The binder covered a patch of bacterial tRNA-specific adenosine deaminase made up of a helix, the neighbouring strands, a loop and part of a second helix. These binding outcomes, like the structures behind them, were predictions, with no experimental measurements to support them.

Target sequence: MQDAIFMRQALDQARNAWTLGEVPVGAVVVKDGEVIATGFNQPIGTHDPTAHAEIMALRAAASILGNYRLPGCELFVTLEPCVMCSGAMMHARLARVVFGAPDPKTGACGSVVNLFEQNQLNHHTQFIGGVLADECSALLKDFFAERRKAAKSIPSDSD

Starting minibinder, 93 residues: MSRRRRFLRYLKRLIRRLKRLFKREKPVEAQSALQLATALYRKVRRDGNSDDPEKYERRLKALRKALKELAKVGEEGREEYREFRREERRIKQ

Co-folded model of the target and the binder:
Amino acid sequence: MQDAIFMRQALDQARNAWTLGEVPVGAVVVKDGEVIATGFNQPIGTHDPTAHAEIMALRAAASILGNYRLPGCELFVTLEPCVMCSGAMMHARLARVVFGAPDPKTGACGSVVNLFEQNQLNHHTQFIGGVLADECSALLKDFFAERRKAAKSIPSDSD
Amino acid sequence: MSRRRRFLRYLKRLIRRLKRLFKREKPVEAQSALQLATALYRKVRRDGNSDDPEKYERRLKALRKALKELAKVGEEGREEYREFRREERRIKQ
């Protein structure tokens, strides 16, 4: 049940991304039972293909702790991480990665591939999915449904 | 220089000041609100150079809300929020 509390905070971050017209994915980094950093998806607004929620949260946590390695930290993200973010999380030496909704298109934690089960890549980071999966999925579905409605109303700007 | 361009310059300096004020030892809620305010400033700047006044106003409203969250953290945030509100009123006149 503590995982659900942190995943709800990641969902709040996802709603920040929605406000900006970004795909609503959010993340938090937890240390010693407390959220120490947050991130939300923003690659369009930053013109940065690496600006996923996980990367933003990892950078914030690293800055706060003064280290690019985050041992004992856990990362909660509302959508299954892709290959890029999974690699970053393994470099960060996180204790645990928790995700919400599966991502059948680009997920690297069990959908398309599972990088965390590759012993040569992963050095002890644990992973679990499905935490608040229905809420996380619903947010993404609602976002894309709203964009389809906006497209039918002939909007000039999809951001 | 137009009132909008002056306002955008003010917003740039506001975001820079907020980053200094909330650099460390701040609640995660302030951290999150600063990230959002920074992202919204980028969008407002972009829209300030375009012709969509409704989008511009929506993003200003969202920015105001994010700055109000920073005001809850301490007096420095409250003072910056009050100054932002004064600047908002000035550009409407």

The binder's second helix made most of the initial contacts. Its Val28 lay against the target's Val35 and Ala37, while its Ser32 hydrogen-bonded to Gln13 and Asn16. Further along, binder residues Leu36, Ala39, Leu40 and Lys43 gathered around target Leu20. All mutations below were in the binder, and each mutant was built from and compared with the best design so far.

L36Q was predicted to weaken binding. Binder Leu36 had rested against target Asn16, Leu20 and Phe40, and with glutamine the binder could not be placed reliably. A polar amide was probably a poor substitute for leucine beside those last two hydrophobic side chains.

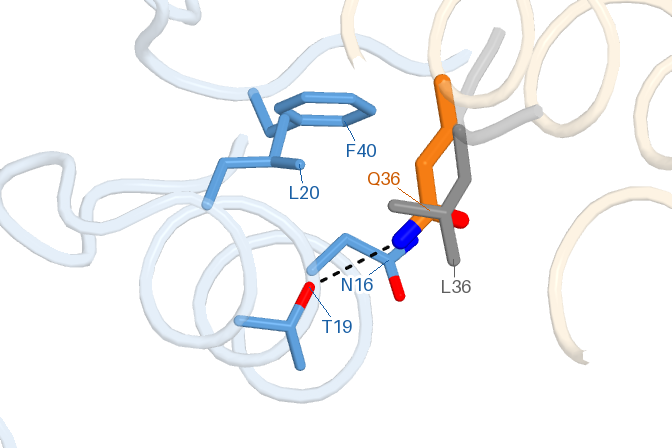
L36Q near target Asn16, Thr19, Leu20 and Phe40, with the old side chain in gray, the new one in orange and target residues in blue. Here and below, any dashes link polar atoms that lie close in one sampled model; the description keeps to bonds found in a majority of the models.

With Q31N/L36A, the modelled interface deteriorated. Binder Gln31 had only grazed target Ile36, Ala37, Ala60 and Ile64, and the mutant's position was too uncertain to assign new contacts. Shortening Leu36 may have removed useful hydrophobic packing, but the two effects could not be separated.

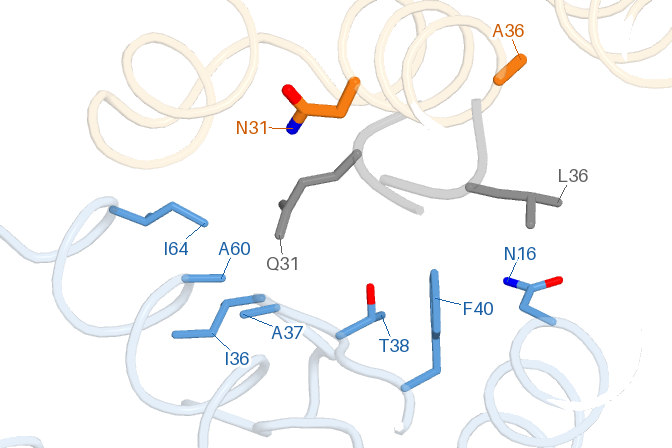
Q31N/L36A laid onto the earlier design's pose, near target Asn16, Thr38, Phe40 and Ala60.

A39F also weakened predicted binding. The methyl group of binder Ala39 had fitted against target Leu20 and Phe40, whereas phenylalanine gave no dependable binding arrangement. Although the ring suited the hydrophobic surroundings chemically, it was probably too large for the space.

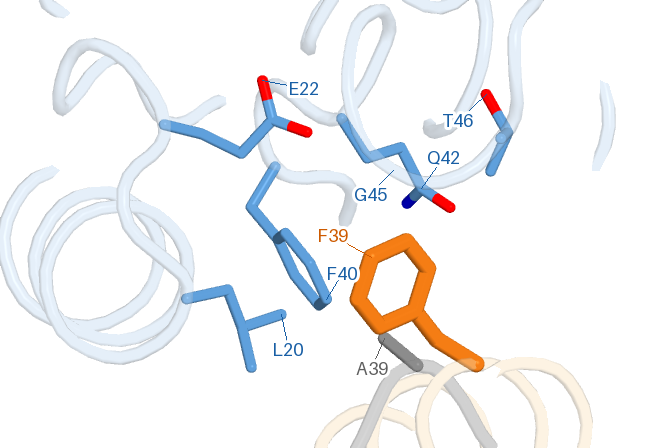
A39F near target Leu20, Phe40 and Gln42.

The modelled interface deteriorated with Q35W. Binder Gln35 had hydrogen-bonded to the backbone and side chain of target Thr38 and leaned on Phe40. The mutant's placement was uncertain, which suggested that a bulky indole could not stand in for a slender amide able to both donate and accept hydrogen bonds.

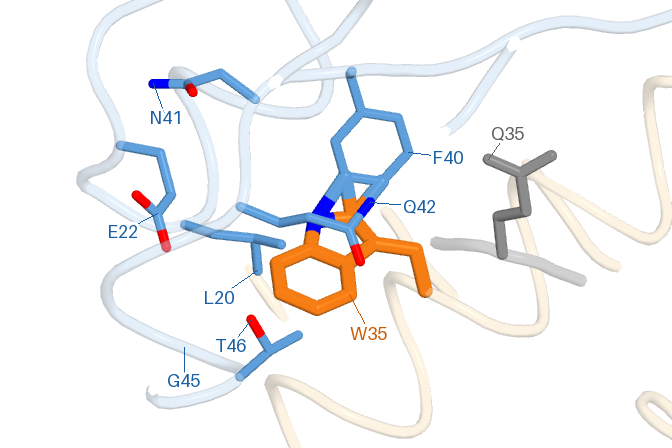
Q35W near target Leu20, Phe40 and Gln42.

A62E was predicted to strengthen binding and became the best design so far. In the binder's third helix, Ala62 had only brushed target Thr19, but glutamate packed against it. Binder Arg46 also gained packing against target Gly45. No salt bridge appeared, so the benefit may have come from the longer reach in this setting more than from the charge.

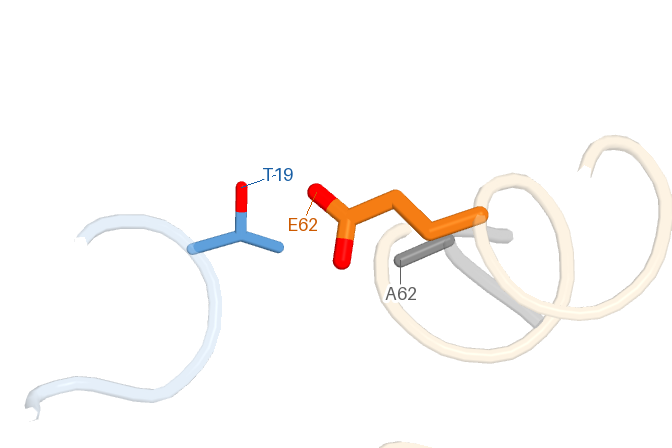
A62E beside target Thr19.

A39Y/E62R made the modelled interface deteriorate sharply. Ala39 had contacted target Leu20 and Phe40, and Glu62 had contacted Thr19, but the mutant had no reliable placement. Tyrosine plausibly crowded the site, as phenylalanine seemed to, although the charge reversal at position 62 could also have contributed.

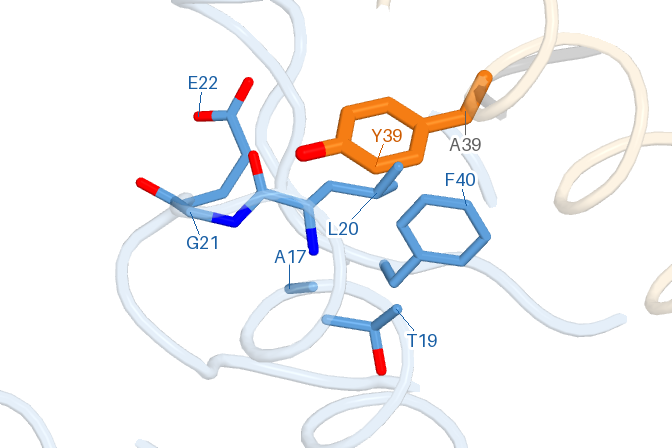
A39Y laid onto the earlier design's pose, near target Thr19, Leu20 and Phe40.

Predicted binding weakened with E25R/A30L. Neither binder Glu25 nor Ala30 had touched the target consistently, yet the mutant's position became uncertain. The contacts did not explain this result.

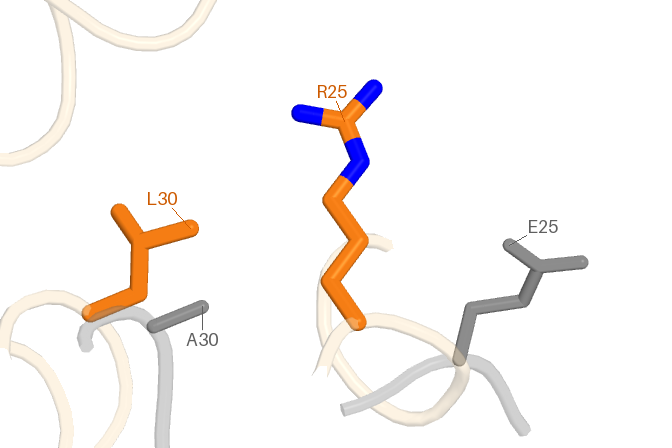
E25R/A30L, with no target residue close enough to be drawn.

F22Y was predicted to weaken binding greatly. Phe22, in the binder's first helix, had made no lasting contact with the target, and the tyrosine mutant could not be positioned with confidence. The contacts gave no reason why one added hydroxyl should cost so much in this design.

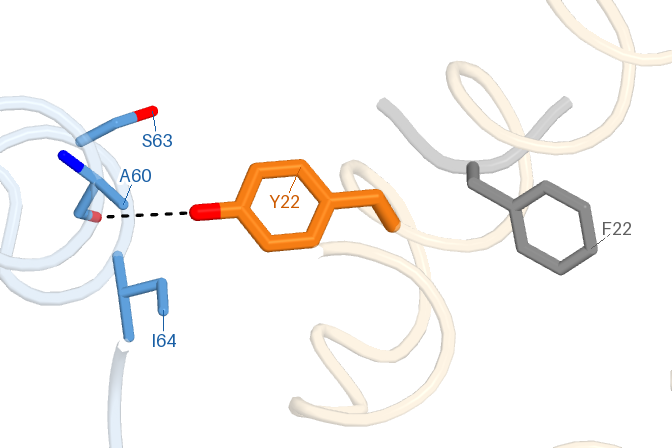
F22Y near target Ala60, Ser63 and Ile64.

With R59Y, the modelled interface improved greatly, and the mutation joined A62E in the best design so far. Binder Arg59 had lacked a consistent partner, whereas tyrosine packed against target Thr19, probably offering a broader, more rigid surface to the threonine. Elsewhere, binder Phe22 reached target Ile64, and binder Arg42 replaced Arg46 in packing against Gly45, so the gain may have extended beyond the new ring.

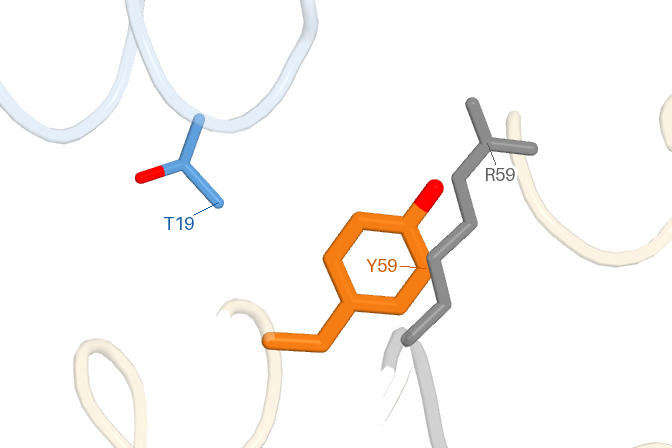
R59Y beside target Thr19.

Q31N/Q35F weakened predicted binding severely. By this stage, binder Gln31 hydrogen-bonded to the backbone and side chain of target Thr38 and packed against Ala60, while Gln35 bonded to the Thr38 backbone. The mutant gave no trustworthy arrangement. Asparagine had less reach and phenylalanine had no polar group, so either could have disrupted these bonds.

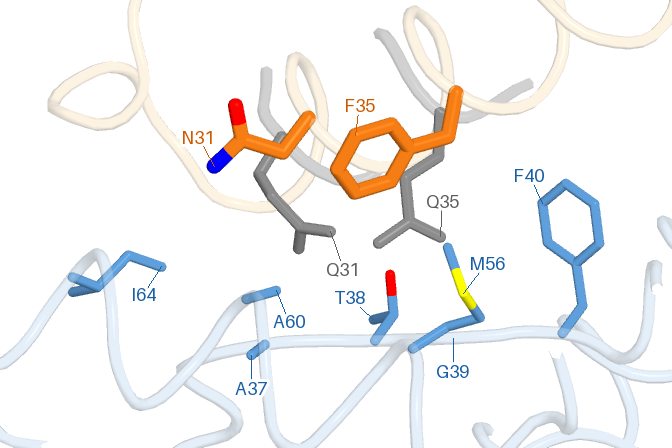
Q31N/Q35F near target Thr38, Phe40, Met56 and Ala60.

The modelled interface deteriorated badly with A39D. Alanine had sat against target Leu20 and Phe40, and aspartate left the binder without a reliable position. Burying a carboxylate between hydrophobic groups was probably costly. Together with the aromatic mutants, this suggested a site suited to a side chain both small and nonpolar.

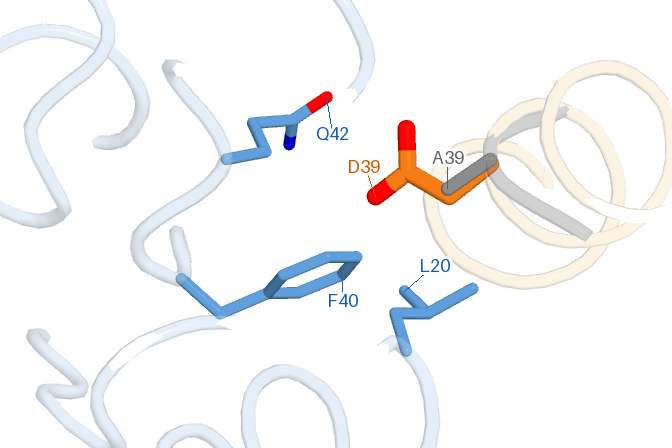
A39D laid onto the earlier design's pose, near target Leu20, Phe40 and Gln42.

E62G brought a large loss in predicted binding. Glycine gave up the packing of binder Glu62 against target Thr19. Binder Leu36 gained contact with Leu20, but Phe22 lost Ile64 and Gln31 lost its hydrogen bonds to Thr38. Glycine has no side chain and favors helices poorly, so it may have loosened the third helix and shifted the wider interface.

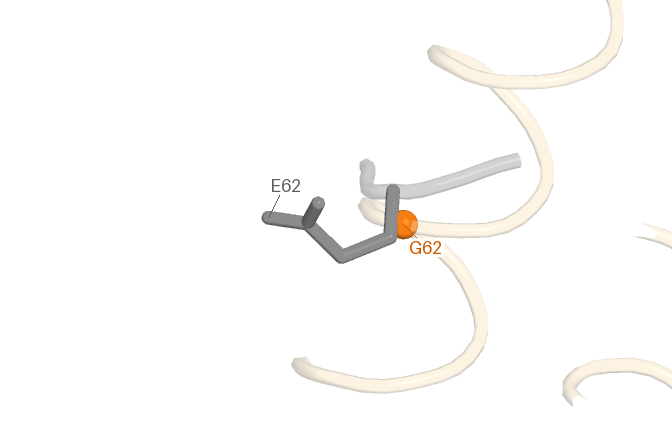
E62G with the old binder laid onto the new pose and no target residue close enough to be drawn.

Q35R was predicted to weaken binding. Arginine packed against target Met56 but lost the hydrogen bond that binder Gln35 had made to the Thr38 backbone. The new contact apparently did not compensate, consistent with glutamine's length and amide suiting this strand better than any replacement tried.

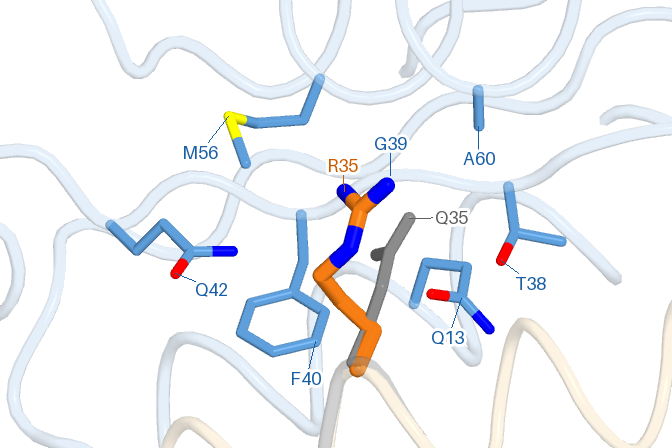
Q35R near target Thr38, Phe40 and Met56.

The modelled interface improved with F22Y/E62A, which became the best design so far and retained Tyr59. Binder Phe22 had packed against target Ile64, whereas Tyr22 only skimmed Ala60 and Ile64. The restored Ala62 kept the Thr19 packing that glutamate had made. Binder Lys65 gained a salt bridge to target Asp12, while also approaching the like charge of Arg15.

Neither mutation could be credited alone. Before Tyr59 was present, tyrosine at 22 had fared much worse than phenylalanine, and alanine at 62 worse than glutamate. Their effects therefore seemed to depend on the surrounding sequence.

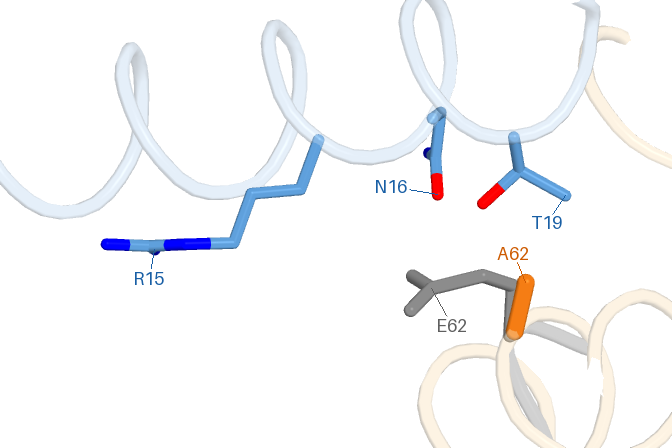
E62A near target Arg15, Asn16 and Thr19.

K65E left predicted binding essentially unchanged and was not carried forward. Glutamate made no consistent target contact, removing both binder Lys65's salt bridge to target Asp12 and its proximity to Arg15. The lost attraction and relieved repulsion may have cancelled, or both may have mattered little.

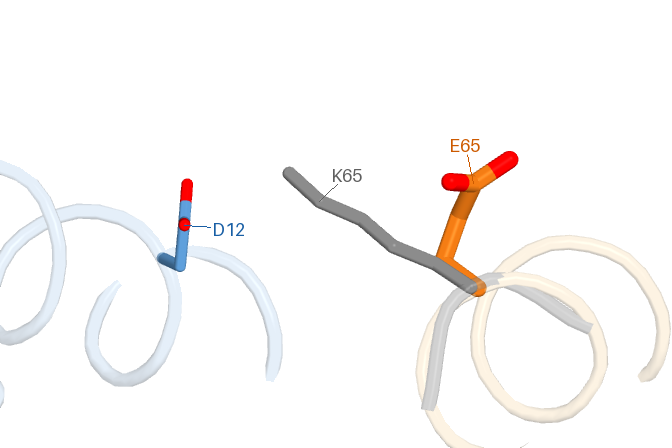
K65E near target Asp12.

The best design overall was the F22Y/E62A mutant, which differed from the start only by F22Y/R59Y because position 62 had returned to alanine. Its interface was modelled with confidence, and its predicted binding was far stronger than that of the starting design.

Final sequence: MSRRRRFLRYLKRLIRRLKRLYKREKPVEAQSALQLATALYRKVRRDGNSDDPEKYERYLKALRKALKELAKVGEEGREEYREFRREERRIKQ

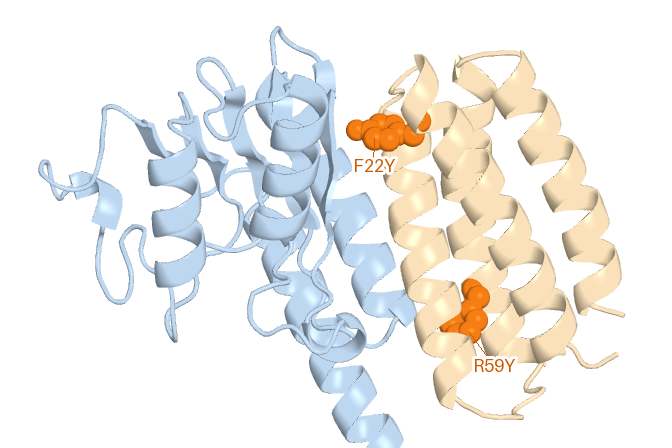
The whole final complex, with the target in pale blue, the binder in pale orange and the side chains that differ from the start as orange spheres.

For this target, the predictions favored a helix presenting nonpolar side chains to Leu20 and Phe40, with leucine at binder position 36 and a small alanine at 39. They also favored glutamines at binder positions 31 and 35, whose amides bonded to target Thr38 and, for Gln35 in the final model, to the Phe40 backbone and Gln42. Binder Val28, Ser32, Leu40, Arg42, Lys43 and Arg46 supported this face but were never varied.

At target Thr19, the favored partners were tyrosine at binder position 59, the largest single gain, and alanine or glutamate at 62, depending on context. Tyrosine at 22 was favored only alongside Tyr59 and Ala62, and lysine at 65 appeared dispensable. The predictions argued against a polar replacement for Leu36, bulk or negative charge at 39, aromatic rings or arginine at 35, and glycine at 62.